# Nanobody substitutions at the surface of a MerR-type protein

The target is an HTH MerR-type domain-containing protein from Lachnospiraceae, and the sequence used may represent just one domain.

Target sequence: MEKALLTSKDASNLIGCSQSTLRNYEVEGLIIPVMKVGKRRYYSSSQVQKFIVECCGGSDEIAYVQGRFFMTSLDVQQRLSLSYEALDELDKQGVLSPCRRLPLSHKRLYSERDVENFISSL

Starting nanobody (VHH): EVQLVESGGGLVQAGGSLRLSCAASGSISSFIMMGWYRQAPGKQRVVVASITSGGSTYYSNSVKGRFTISRDNAKNTVYLQMNSLKPEDTAVYYCWLWKPGSGDYWGQGTQVTVSS

Co-folded model of the target and the binder:
Amino acid sequence: MEKALLTSKDASNLIGCSQSTLRNYEVEGLIIPVMKVGKRRYYSSSQVQKFIVECCGGSDEIAYVQGRFFMTSLDVQQRLSLSYEALDELDKQGVLSPCRRLPLSHKRLYSERDVENFISSL
Amino acid sequence: EVQLVESGGGLVQAGGSLRLSCAASGSISSFIMMGWYRQAPGKQRVVVASITSGGSTYYSNSVKGRFTISRDNAKNTVYLQMNSLKPEDTAVYYCWLWKPGSGDYWGQGTQVTVSS
Repeated sequence: MEKALLTSKDASNLIGCSQSTLRNYEVEGLIIPVMKVGKRRYYSSSQVQKFIVECCGGSDEIAYVQGRFFMTSLDVQQRLSLSYEALDELDKQGVLSPCRRLPLSHKRLYSERDVENFISSL
Repeated sequence: EVQLVESGGGLVQAGGSLRLSCAASGSISSFIMMGWYRQAPGKQRVVVASITSGGSTYYSNSVKGRFTISRDNAKNTVYLQMNSLKPEDTAVYYCWLWKPGSGDYWGQGTQVTVSS
């Protein structure tokens, strides 16, 4: 499973960013496709996992398929009817925290599973 | 608990240079992202520059080519070299560190004032 070449779509989905954001990461030298065939870019799974760990603060376990669906801070605020400040406080308390953060924008990404678990604990 | 202390701010003429330092009270090696934000009067705090634990750097478009971020893990310090300063760079500059599960760490801020 971890040895497959990944398309830009697959890689961006695993990271939690758009394909245009992934292209910006290439332009900035943050992650470079291991292979280009025509217009198509390919990434190795190990390369993407390393990027997630070293540049986004994710864990290797989070990089696999479970928890792949991500919510932005705005998505979480809307889902929970919380202010930015309340969501930030939950993070500071370690109650509900981003599972990773995207380079360049510093956008917080929450796993849907963590948000569901938080809701279930209420 | 890691505490952050900024230094190196001050008054400088346009075209001048300043070097900001952010000394951490503990090891910075566990942090995934480190950087500098700034807040001009009446405006939101915005990112200026950041560096990841993997060594990748980011600069906002307004400072790219003029500012350089770096870190020294042995000294637990993050730096911002600011060259070709403009009046628009006038702000309070905040050191920022982040790692998963602990939230954001902020310094108290250091004032940078660029006169014309």

The site includes target helix residues Glu28, Val53 to Cys56, Asp88 and Asp91, strand residues Arg101, His106 and Arg108, and loop residues such as Leu30, Gly57 and Leu104. Numbering runs sequentially along each chain, without an antibody scheme. All structures and binding effects here are computed predictions, not experimental results.

Trial 1. With p.Met33Lys in CDR1 and p.Ser50Gly in CDR2, the nanobody is predicted to bind far worse than the starting design. Met33 lies against target Arg101 and His106, and Ser50 hydrogen-bonds to His106. The variant cannot be placed reliably, but a positive charge beside Arg101 and the missing hydroxyl are both plausible causes.

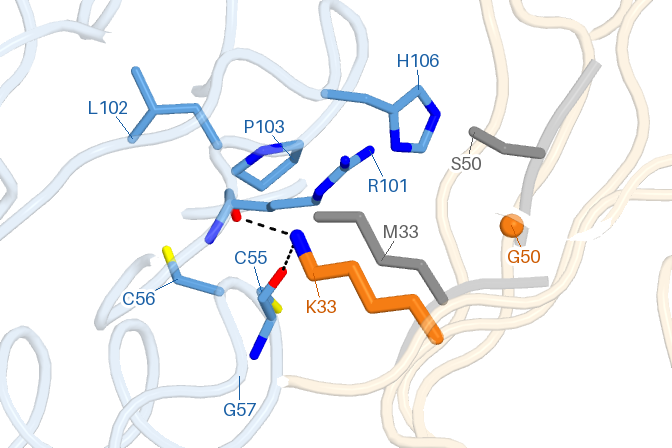
Substitutions p.Met33Lys and p.Ser50Gly near target Arg101 and His106, with old side chains gray, new ones orange and target residues blue. These views use one predicted model apiece and draw its polar contacts as dashes; the text follows the consensus of the predictions, so the two can differ.

Trial 2. The CDR3 substitution p.Trp96Glu gives far worse predicted binding. Trp96 rests against target His106, whereas the variant has no dependable binding geometry. A small, charged carboxylate probably cannot replace the broad aromatic surface.

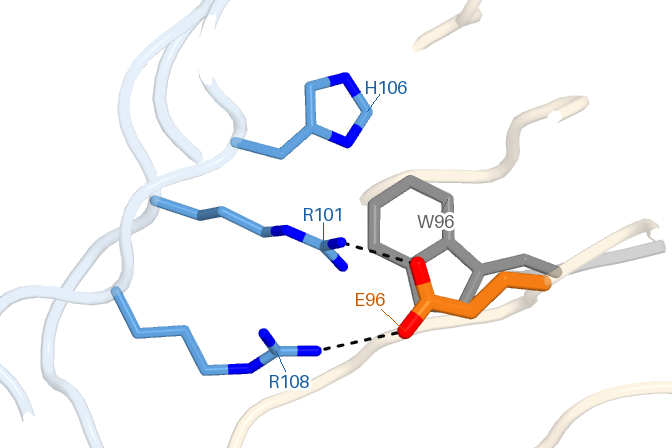
Substitution p.Trp96Glu near target Arg101, His106 and Arg108.

Trial 3. Together, p.Ser50Thr and the CDR3 substitution p.Asp104Glu are predicted to bind far worse. Ser50 bonds to target His106, while Asp104 forms salt bridges with target Arg101 and Arg108, close to the like-charged Asp88. Both replacements preserve chemistry but add bulk, suggesting a tight fit at one or both positions, although the variant's placement is too uncertain to tell.

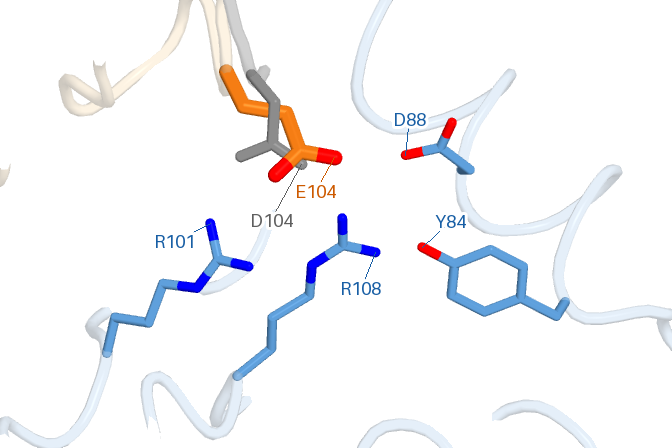
Substitution p.Asp104Glu, overlaid on the earlier pose, near target Asp88, Arg101 and Arg108.

Trial 4. The CDR1 pair p.Ile32Lys and p.Met33Phe is predicted to bind better and becomes the working design. Lys32 keeps the contact with target Gly57, and Phe33 adds Cys56 to Arg101 and His106. In CDR2, Thr52 replaces Ser53 in bonding to the target Glu54 backbone, and Tyr58 gains contacts with Leu30 and Cys55. Binder Pro100 leaves Gly57. Either substitution could account for the gain.

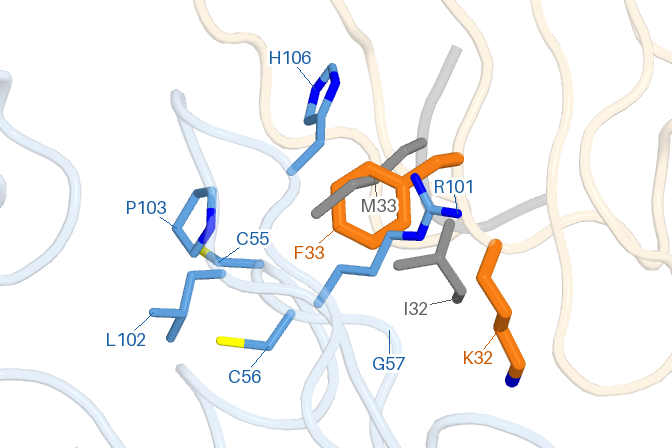
Substitutions p.Ile32Lys and p.Met33Phe near target Cys56, Gly57, Arg101 and His106.

Trial 5. Predicted binding is worse with p.Phe33Ile. Isoleucine retains target Arg101 but loses Cys56 and His106, although binder Ser50 now presses against His106. The shorter, branched side chain probably lacks the reach this position needs.

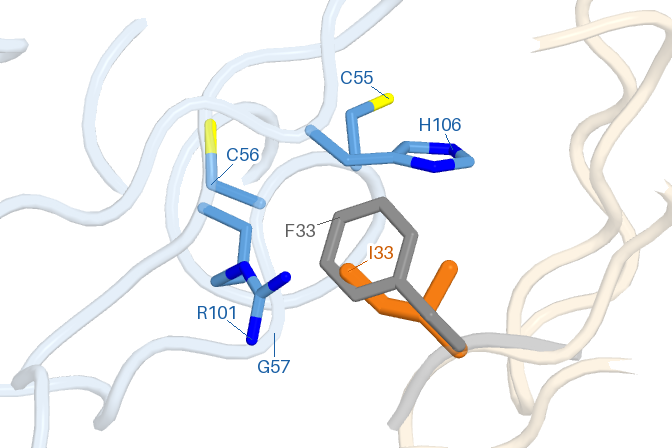
Substitution p.Phe33Ile near target Cys56, Arg101 and His106.

Trial 6. Combining p.Tyr58Pro in CDR2 with p.Ser102Arg in CDR3 yields a variant predicted to bind better, and both are carried forward. Pro58 keeps target Leu30 and Leu104 but gives up tyrosine's contacts with Cys55 and Pro103. Binder Ser53 and Gly54 gain hydrogen bonds to the backbone of target Val53 and Glu54, respectively, so the loop may sit more favorably. Arg102 makes a main-chain hydrogen bond with target Asp91, which serine only grazes.

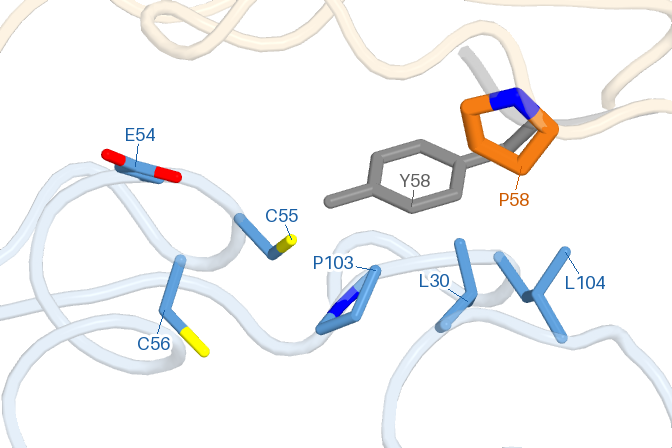
Substitution p.Tyr58Pro near target Leu30, Cys55, Pro103 and Leu104.

Trial 7. Substitution p.Pro58Phe leaves predicted binding about the same, and proline stays. The ring recovers target Cys55 and Pro103, and binder Ser56 bonds to the target Glu54 backbone, but the hydrogen bonds gained by Ser53 and Gly54 disappear. These changes appear to cancel.

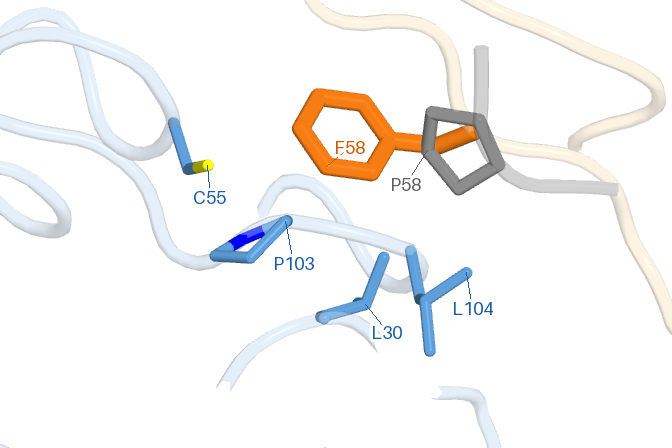
Substitution p.Pro58Phe near target Leu30, Cys55, Pro103 and Leu104.

Trial 8. With p.Phe33Met, predicted binding is essentially unchanged, so phenylalanine is kept. Methionine reaches target Cys56 and Arg101 but not His106, and binder Ser53 gains a main-chain bond with target Glu54. An aromatic ring thus seems dispensable here, hinting that Lys32 contributed in trial 4.

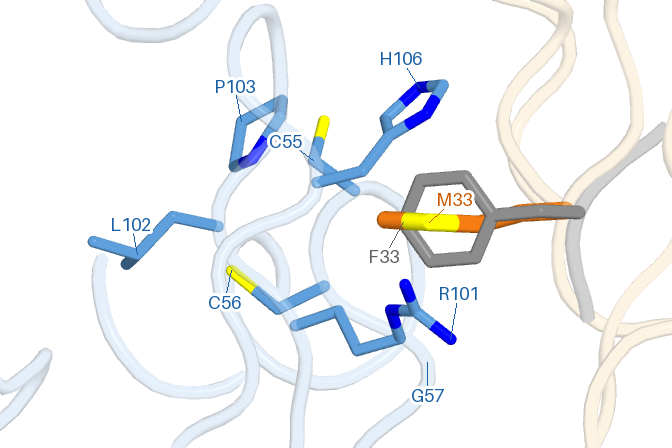
Substitution p.Phe33Met near target Cys56, Arg101 and His106.

Trial 9. The variant carrying p.Gly54Glu in CDR2 and p.Trp96Phe is predicted to bind far worse. The new glutamate contacts target Val53 in place of glycine's main-chain bond with target Glu54. Phe96 keeps Arg101 but loses His106. Binder Lys32 leaves Gly57 and Ser53 loses its bond to Val53, though Val47 gains Leu104. A displaced CDR2, the smaller ring or both may be responsible.

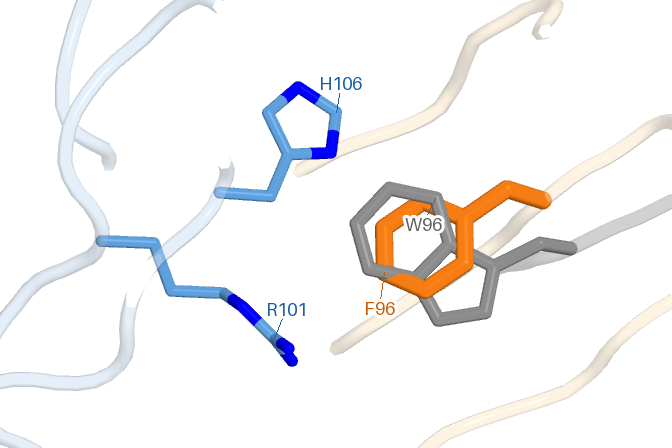
Substitution p.Trp96Phe near target Arg101 and His106.

Trial 10. Far worse binding is predicted for p.Gly101Phe with p.Gly103Lys, both in CDR3. The Gly101 backbone hydrogen-bonds to target Asp91 and Ser97, while Gly103 skims Asp91 and Lys92. No trustworthy complex emerges for the variant. Large side chains may obstruct this close approach or restrict backbone shapes that glycine allows.

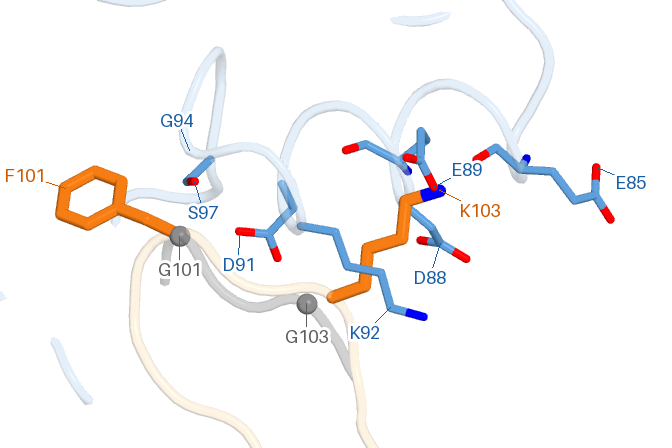
Substitutions p.Gly101Phe and p.Gly103Lys, overlaid on the earlier pose, near target Asp91, Lys92 and Ser97.

Trial 11. In CDR2, p.Ser53Arg with p.Ser56Ile is predicted to bind worse. Arg53 loses serine's hydrogen bond to the target Val53 backbone and only brushes that region. Ile56 makes firmer contact with target Cys55, which may be too little to compensate.

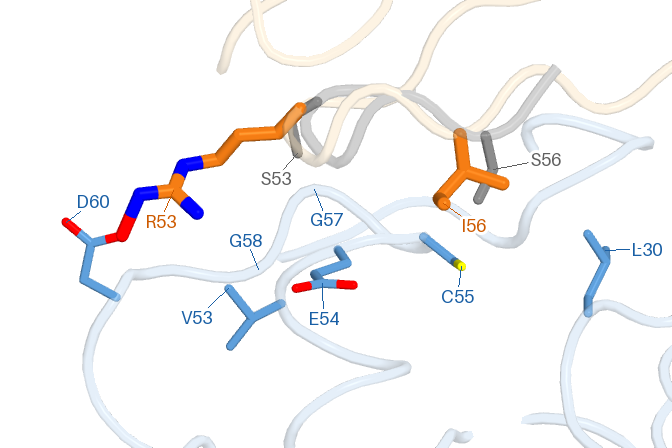
Substitutions p.Ser53Arg and p.Ser56Ile near target Leu30, Val53, Glu54 and Cys55.

Trial 12. The CDR3 substitution p.Lys99Arg makes no appreciable difference to predicted binding and is not adopted. Both residues are positive, and both have only marginal contact with target Asp91.

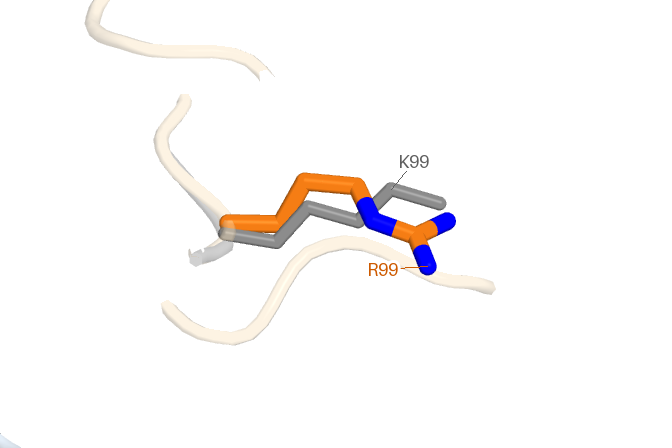
Substitution p.Lys99Arg, with no target residue close enough to draw.

Trial 13. Removing a CDR2 hydroxyl through p.Tyr59Phe makes predicted binding worse. Both rings lie at the fringe of target Leu104, and phenylalanine also grazes Glu28. These slight contacts do not explain the result.

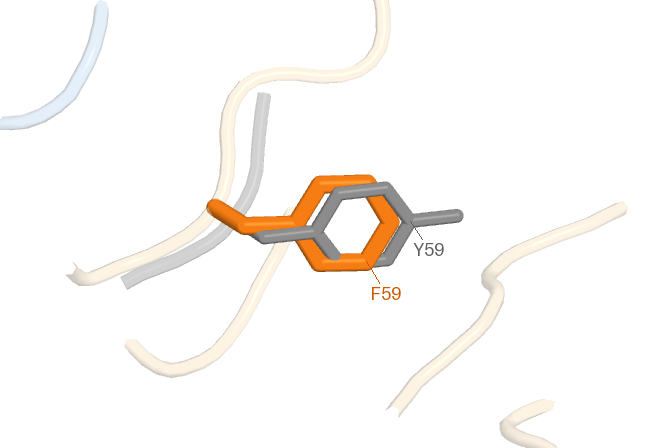
Substitution p.Tyr59Phe, with no target residue close enough to draw.

Trial 14. With p.Gly54Arg and p.Gly101Arg, the nanobody is predicted to bind far worse. Both glycines hydrogen-bond through their backbones, Gly54 to target Glu54 and Gly101 to target Asp91 and Ser97. The variant's position is unresolved. As in trials 9 and 10, room for a side chain may be lacking, though neither glycine is tested alone.

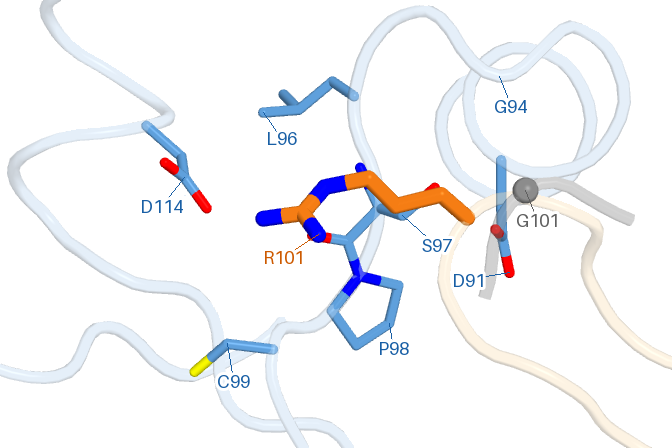
Substitution p.Gly101Arg, overlaid on the earlier pose, near target Asp91, Ser97 and Pro98.

Trial 15. The reversion p.Arg102Ser is predicted to bind better and enters the working design. Serine gives up the main-chain bond with target Asp91 and only lightly touches Asp91 and Lys92, so the contacts do not explain the improvement. The result suggests that Pro58 supplied the gain in trial 6.

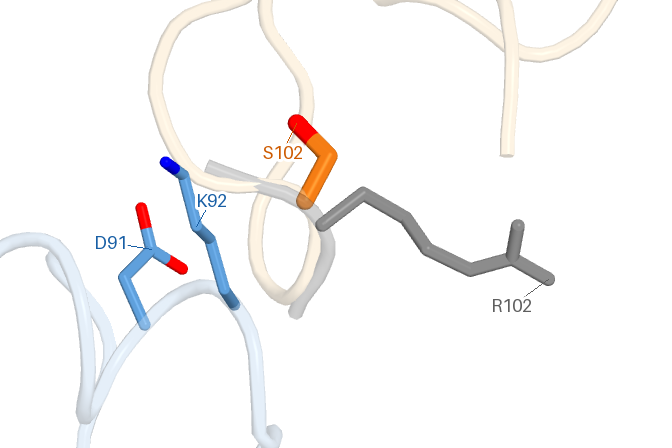
Substitution p.Arg102Ser near target Asp91 and Lys92.

Trial 16. Substitution p.Phe33Trp is predicted to bind worse. Tryptophan adds target Cys55, Pro103 and a hydrogen bond to the Arg101 backbone, and binder Ser56 gains Cys55. However, binder Ser53 and Gly54 lose their bonds to the backbone of target Val53 and Glu54. The larger ring probably displaces CDR2.

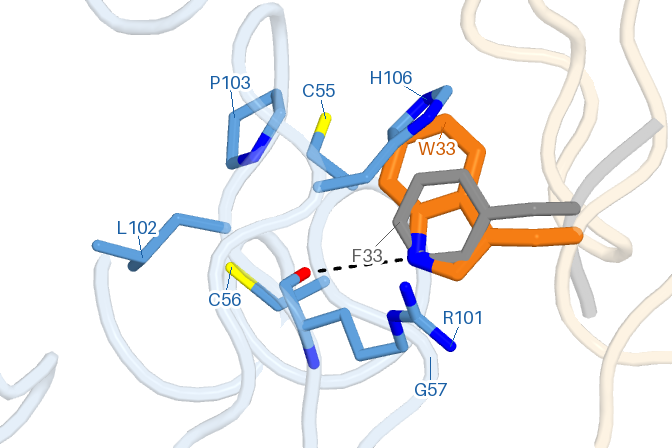
Substitution p.Phe33Trp near target Cys55, Cys56, Arg101, Pro103 and His106.

The best design is that of trial 15, carrying p.Ile32Lys, p.Met33Phe and p.Tyr58Pro. It is predicted to bind far better than the starting nanobody, with a confidently modelled interface.

Final sequence: EVQLVESGGGLVQAGGSLRLSCAASGSISSFKFMGWYRQAPGKQRVVVASITSGGSTPYSNSVKGRFTISRDNAKNTVYLQMNSLKPEDTAVYYCWLWKPGSGDYWGQGTQVTVSS

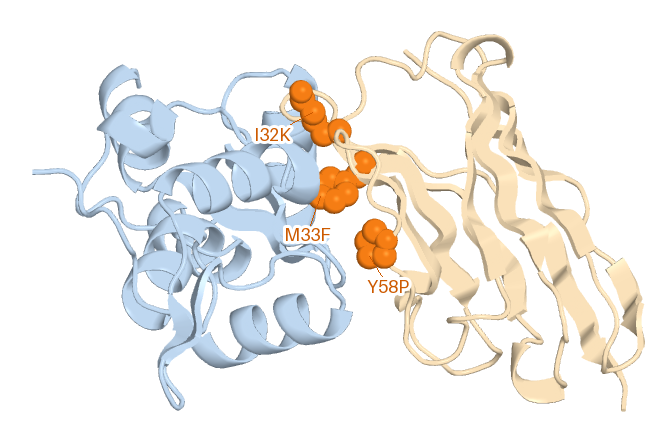
The final complex, with the target pale blue, the binder pale orange and side chains that differ from the start as orange spheres.

The predictions favor a binder that surrounds target Arg101 and His106. Binder Trp96 and Phe33 contact both, while Tyr37, Val47 and Ser50 engage His106 and Trp98 lies against Arg101. Position 33 suits phenylalanine or methionine over branched isoleucine or bulky tryptophan, and position 58 suits nonpolar proline or phenylalanine against target Leu30 and Leu104. Binder Lys32 meets Gly57, Asp104 pairs with Arg101 and Arg108, and Lys64 pairs with Glu28.

The predictions also favor small residues where the loops approach the target closely: Ser53 and Gly54 beside the Val53 and Glu54 backbone, and Gly101, Ser102 and Gly103 beside Asp91. Most of this evidence comes from paired substitutions, as does the case for keeping Ser50 and Asp104. Changes to avoid include glutamate at 96, loss of the Tyr59 hydroxyl, and added bulk that gains contacts at the expense of the CDR2 hydrogen bonds.